Mutating a minibinder against a Klebsiella SIS domain protein

The target is an SIS domain-containing protein from Klebsiella pneumoniae.

Target sequence: MSIAHQNAHTIIRDILSKQHIERVWFVGCGGSLTGFWPGKYFLDCEAKKLAVGYVTSNEFVHATPNALGKNSVVILASQQGNTAETVEAARIARQKGAATIGLVYTPGTPLCEHSDYTIEYCWARYPETVDPTQQKAAYSLWLALEVLAQTEGYAV

Starting binder sequence: GSSSSSKKKKKKRIIKLIKKAIELLRERDDLDEEKFDKVMKELKEVADETNSKFAQVMYMFIELMKSAGVPEDLLEGFLDFLDSF

All structures and outcomes here are computed rather than measured, with each effect judged by how the predicted interface scores.

1. Q: What does Leu74Phe, in the binder's fourth helix, do to the starting design? A: It is expected to enhance affinity greatly. Like leucine, phenylalanine lies against target Ala138, Tyr139 and Trp142, but its broad ring probably fills this aromatic site better. The binder shifts: its Phe61 gains target Trp142 and Leu145, and its Leu64 gains Ala137, while its Phe54 and Val57 give up some packing. This variant becomes the incumbent, the design to beat.

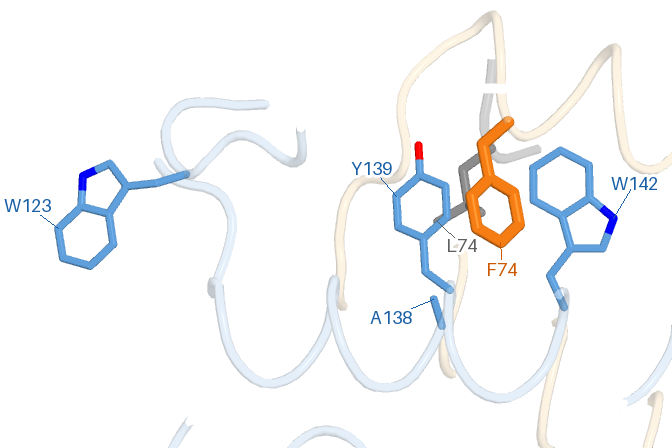
Leu74Phe beside target Ala138, Tyr139 and Trp142, with the old side chain gray, the new one orange and target residues blue. In every panel, a dashed line is a polar contact in that particular model; the description keeps to bonds found in a majority of the models.

2. Q: How does Ala68Val, in helix 3, fare together with Asp73Ile, in helix 4? A: The pair ranks far worse than the incumbent. Ala68 sits against target Gln134 and Gln135, while Asp73 only grazes target Gln6 and Trp142. A branched valine may crowd the glutamines, but the variant has no reliable pose, and neither mutation can be blamed alone.

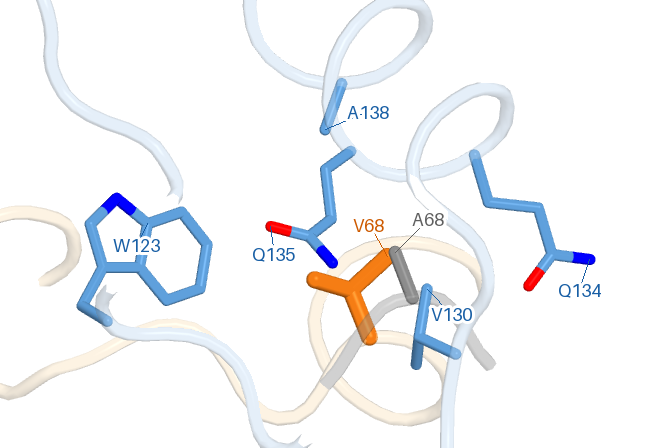
Ala68Val with target Gln134, Gln135 and Ala138.

3. Q: What happens with Phe74Met? A: The modelled interaction gets much weaker. Methionine touches the same target residues, Ala138, Tyr139 and Trp142, so the identity of the contacts does not explain the loss. A flexible chain plausibly offers them less surface than a rigid, flat ring.

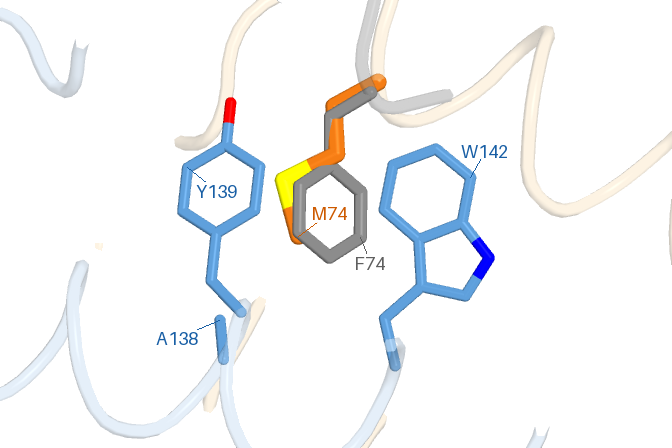
Phe74Met with target Ala138, Tyr139 and Trp142.

4. Q: And Asp73His, next door in helix 4? A: It is inferior by the score. Where aspartate makes only glancing contact, histidine rests on target Gln6 and Trp123 and hydrogen-bonds to Tyr139; binder Pro71 also reaches Trp123. These gains leave the outcome unexplained, and show that more contact need not mean a better design.

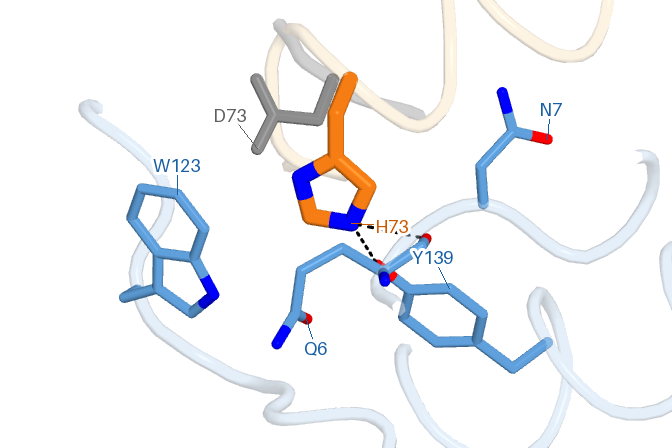
Asp73His with target Gln6, Trp123 and Tyr139.

5. Q: What is the effect of Ala68Glu? A: A large reduction in affinity is expected. With glutamate replacing the methyl group that meets target Gln134 and Gln135, the binder cannot be placed with confidence. This mutation acts alone, suggesting that the end of helix 3 lies too close to the target for a long, charged side chain.

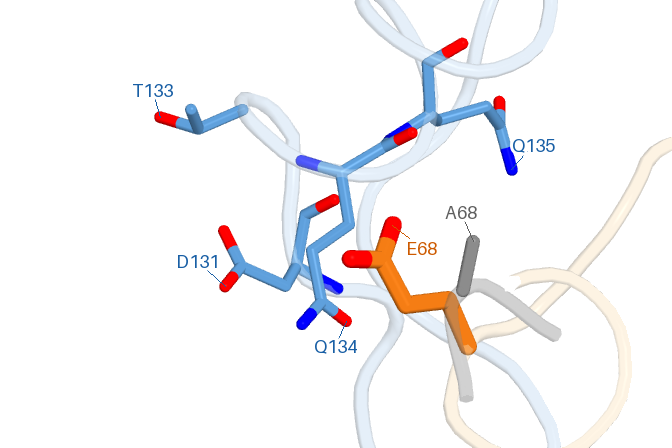
Ala68Glu, overlaid on the earlier design's pose, with target Asp131, Gln134 and Gln135.

6. Q: How does Phe74Asn compare with the incumbent? A: It ranks far worse. Asparagine keeps target Tyr139 but loses Ala138 and Trp142. The pose moves, and binder Phe54 takes over target Leu145 from binder Phe61. A short polar amide probably leaves the hydrophobic site underfilled.

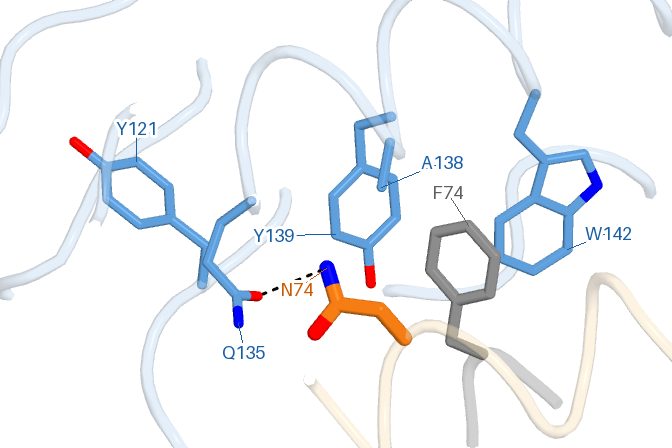
Phe74Asn with target Ala138, Tyr139 and Trp142.

7. Q: What follows from Gly77Thr, within helix 4? A: The modelled interaction becomes far weaker. Glycine just brushes target Asn7 and Trp142, whereas threonine presses on Trp142. The binder repositions, bringing its Val70 and Pro71 onto target Trp123 and its Phe85 onto Tyr154. Having no side chain here may be what lets the helix settle close to the tryptophan.

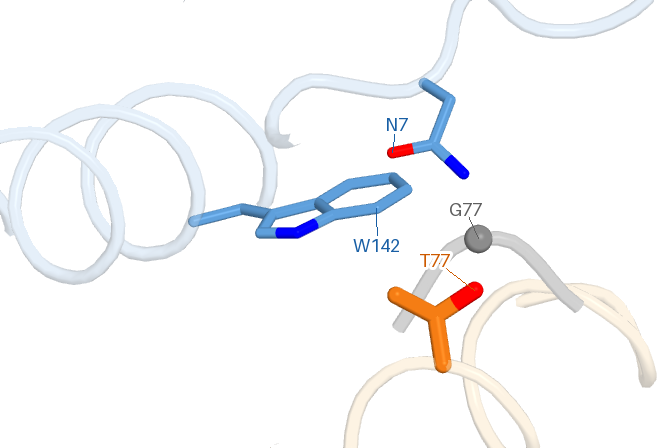
Gly77Thr with target Asn7 and Trp142.

8. Q: What do Ile15Val, in helix 1, and Ser67Tyr, in helix 3, do together? A: They are expected to reduce affinity. Valine packs against target Val156, which isoleucine hardly reaches, and tyrosine trades serine's hydrogen bond to target Gln134 for packing on that residue. The bulky ring may fit poorly, but the two effects cannot be separated.

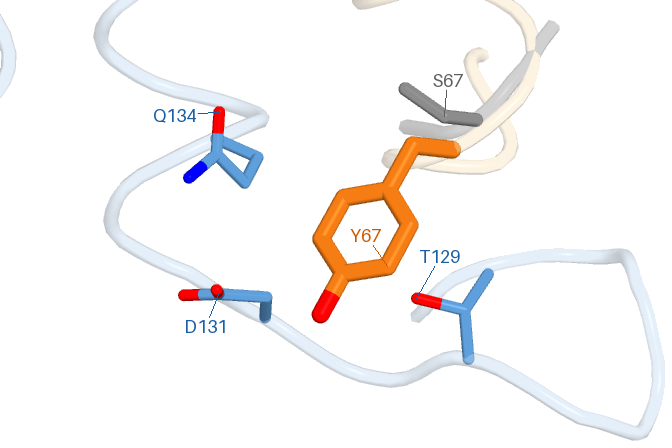
Ser67Tyr with target Thr129, Asp131 and Gln134.

9. Q: How do two helix 3 mutations, Phe54Leu and Leu64Met, fare? A: The variant is far inferior by the score. In the incumbent, Phe54 covers target Tyr154 and Val156, and Leu64 covers Gln134, Ala137 and Ala138. Both replacements are hydrophobic, yet no dependable pose emerges. Shape appears to matter at one or both positions.

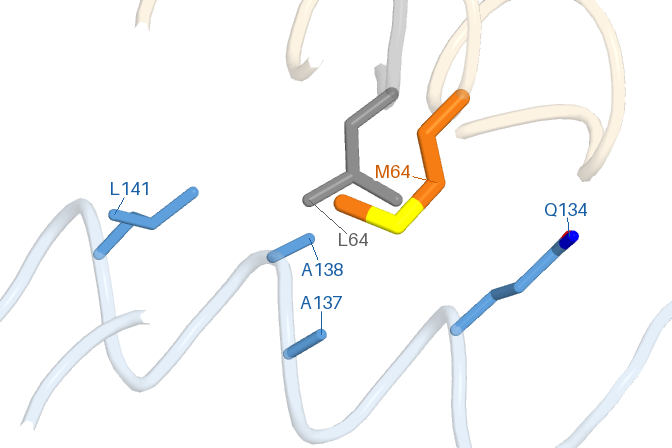
Leu64Met with target Gln134, Ala137, Ala138 and Leu141.

10. Q: What about Phe74Val? A: It ranks much worse. The model finds no trustworthy pose, and valine is probably too short to span target Ala138, Tyr139 and Trp142. Leucine, methionine, asparagine and valine all trail phenylalanine, pointing to a need for a large aromatic surface.

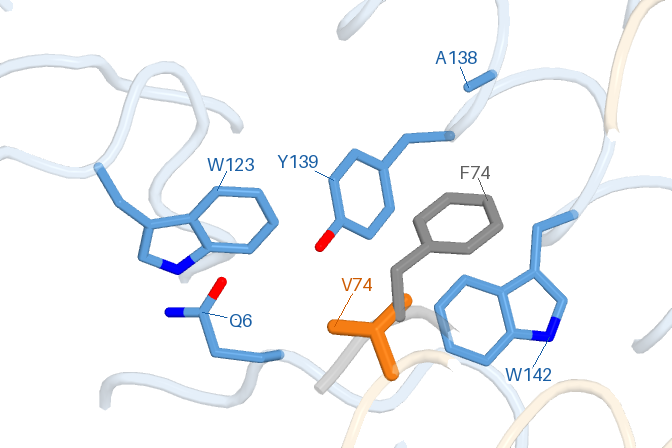
Phe74Val with target Ala138, Tyr139 and Trp142.

11. Q: What comes of pairing Ser67Ala with Gly69Asn, in the loop after helix 3? A: The modelled interaction gets much stronger. Alanine gives up serine's hydrogen bond to target Gln134 and scarcely touches it. Asn69 makes a backbone hydrogen bond to target Gln135, which glycine only skims, and binder Ile14 gains target Val156. A better-seated turn could explain the gain, though neither mutation is tested alone. Both enter the incumbent.

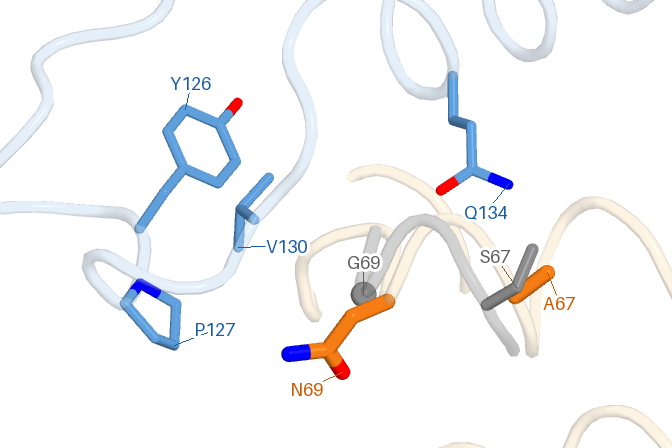
Gly69Asn and Ser67Ala with target Tyr126, Pro127, Val130 and Gln134.

12. Q: How does Ile15Leu perform alongside Lys44Ile, in helix 2? A: This variant ranks worse than the new incumbent. Leucine makes fuller contact with target Val156, and binder Phe54 and Phe85 gain target Ala155. Position 44 has no persistent target contact with either residue. Nothing in these contacts accounts for the decline.

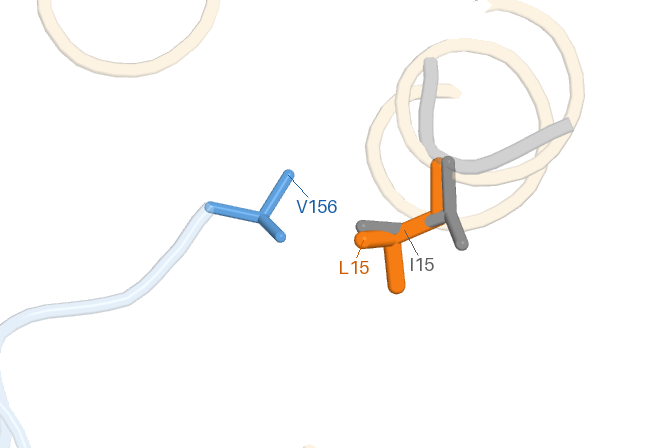
Ile15Leu with target Val156.

13. Q: What is the result of Phe61Glu, in helix 3, with Phe78Tyr, in helix 4? A: Affinity is expected to fall sharply. Phe61 lies across target Ala138, Leu141, Trp142 and Leu145; glutamate keeps only the first two. Tyr78 holds target Trp142 but loses Leu145. Binder Met58 also loses Leu145, and the salt bridge from binder Lys53 to target Glu46 disappears. Adding a charge and a hydroxyl to this hydrophobic patch is probably costly, though the share of each is unknown.

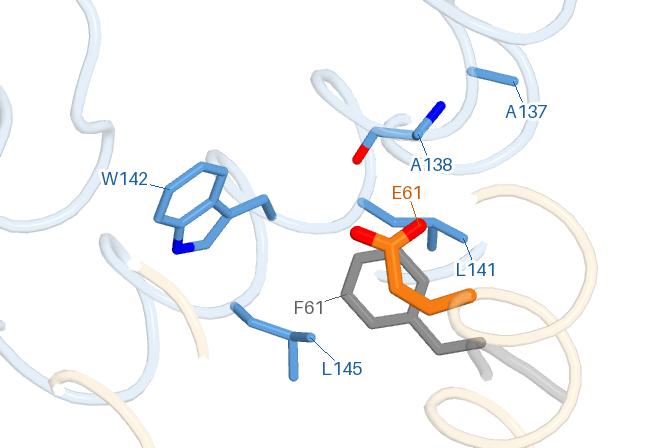
Phe61Glu with target Ala138, Leu141, Trp142 and Leu145.

14. Q: What happens when Phe54Leu accompanies Pro71Glu, in the loop before helix 4? A: The modelled interaction weakens greatly. Leu54 meets target Ala155 instead of Tyr154 and Val156, and binder Ile14 loses Val156. Glu71 reaches target Cys122 and Arg125, whereas proline lightly touches Tyr126 and Tyr139. Losing the aromatic ring, the proline's rigidity, or both may be responsible.

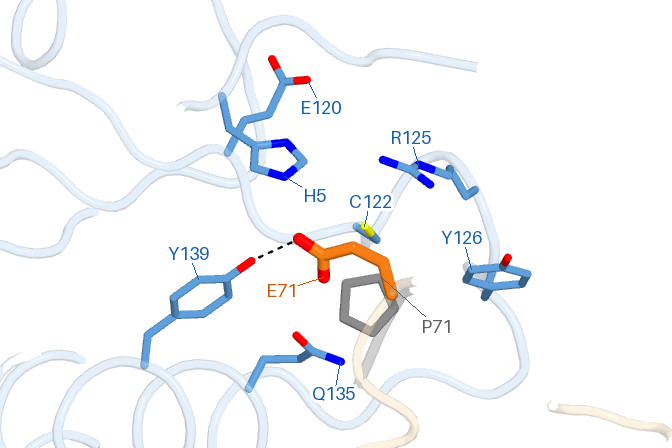
Pro71Glu with target Cys122, Arg125, Tyr126 and Tyr139.

15. Q: What does Phe81Thr do, late in helix 4? A: It is superior by the score. Phenylalanine rests on target Leu145, Glu146 and Ala149; threonine stays against Glu146 and hydrogen-bonds to both it and Trp142. Binder Phe85 moves onto target Leu145 and Ala149, and binder Ala68 gains a backbone hydrogen bond to target Gln134, although binder Phe61 loses Leu145. A small hydroxyl-bearing residue seems to satisfy the polar groups here while leaving room for Phe85. The incumbent now carries Thr81.

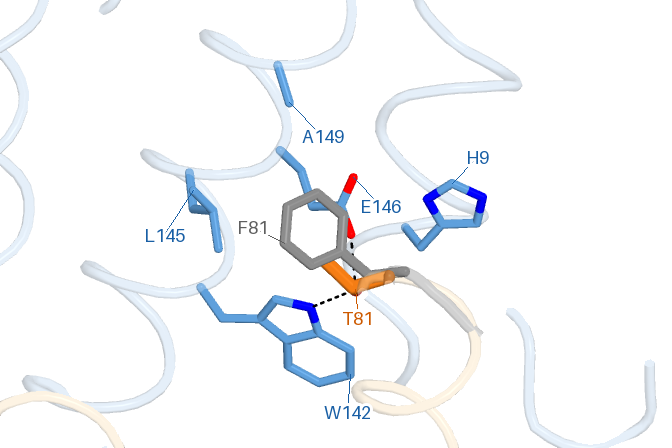
Phe81Thr with target Trp142, Leu145, Glu146 and Ala149.

16. Q: How does Pro71Asp fare with the reversion Thr81Phe? A: The combination ranks far worse. Phe81 regains its earlier packing but forfeits threonine's hydrogen bonds. Asp71 leaves proline's partner, target Tyr126, for a salt bridge with Arg125, while binder Asp73 loses its own bridge to that arginine. Backbone hydrogen bonds from binder Ala68 to target Gln134 and binder Asn69 to target Gln135 also go. The reversion undoes a gain already seen, and an unsettled loop probably adds to the cost.

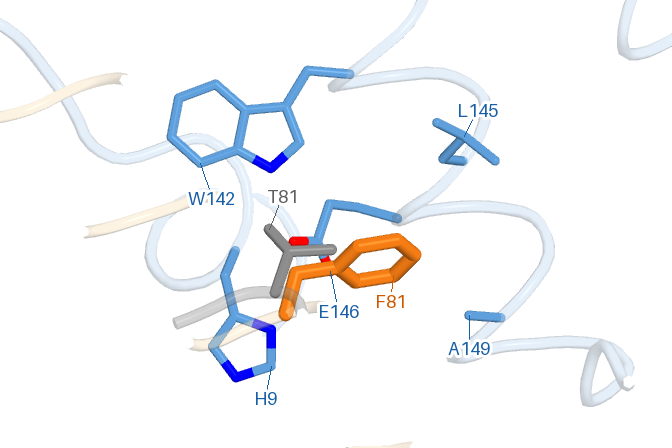
Thr81Phe with target Trp142, Leu145, Glu146 and Ala149.

17. Q: What is the effect of Ala68Gly with Pro71Asp? A: Together they are expected to reduce affinity greatly. Gly68 keeps the backbone hydrogen bond to target Gln135 but loses both bonding and packing with Gln134. Asp71 leaves target Tyr126 and makes only faint contacts. Binder Asn69 gains a hydrogen bond to target Thr129, but binder Lys53 loses its salt bridge to target Glu46, and binder Asp80 leaves target His9. Either mutation could make the turn too flexible.

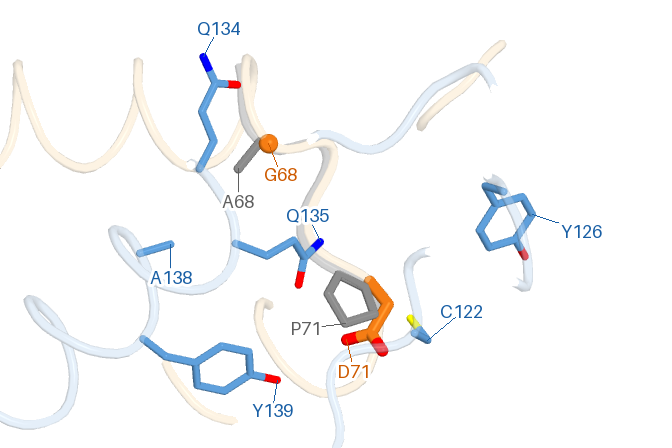
Ala68Gly and Pro71Asp with target Tyr126, Gln134, Gln135 and Tyr139.

The best design overall is variant 15, carrying Ser67Ala, Gly69Asn, Leu74Phe and Phe81Thr. It ranks far better than the start, and its interface is predicted with confidence.

Final binder sequence: GSSSSSKKKKKKRIIKLIKKAIELLRERDDLDEEKFDKVMKELKEVADETNSKFAQVMYMFIELMKAANVPEDFLEGFLDTLDSF

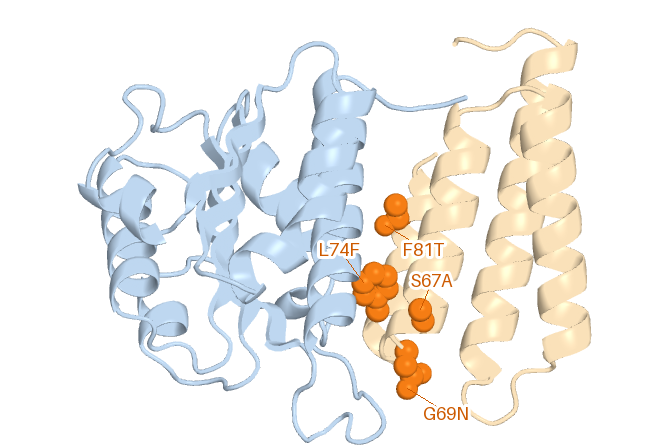
The whole final complex, with the target pale blue, the binder pale orange and side chains that differ from the start as orange spheres.

The predictions favor a binder whose third and fourth helices cover the target's hydrophobic surface from Ala137 to Leu145. The clearest preference is phenylalanine at binder position 74, against target Ala138, Tyr139 and Trp142. Binder Phe61, Leu64 and Phe78 extend this patch, and Phe54 covers the target's last residues, though these four are only ever mutated in pairs.

Around that core, the predictions favor small residues at close approaches: glycine at binder position 77, alanine at 68, and threonine at 81, where it bonds to target Trp142 and Glu146. They also favor a turn with Ala67, Asn69 and Pro71, which presents backbone to target Gln134 and Gln135. Salt bridges join binder Arg28, Lys53 and Asp73 to target Glu128, Glu46 and Arg125, respectively. The modelled results argue against non-aromatic residues at 74, added bulk at 68 or 77 and, less directly, polar groups in the core or acids in place of Pro71.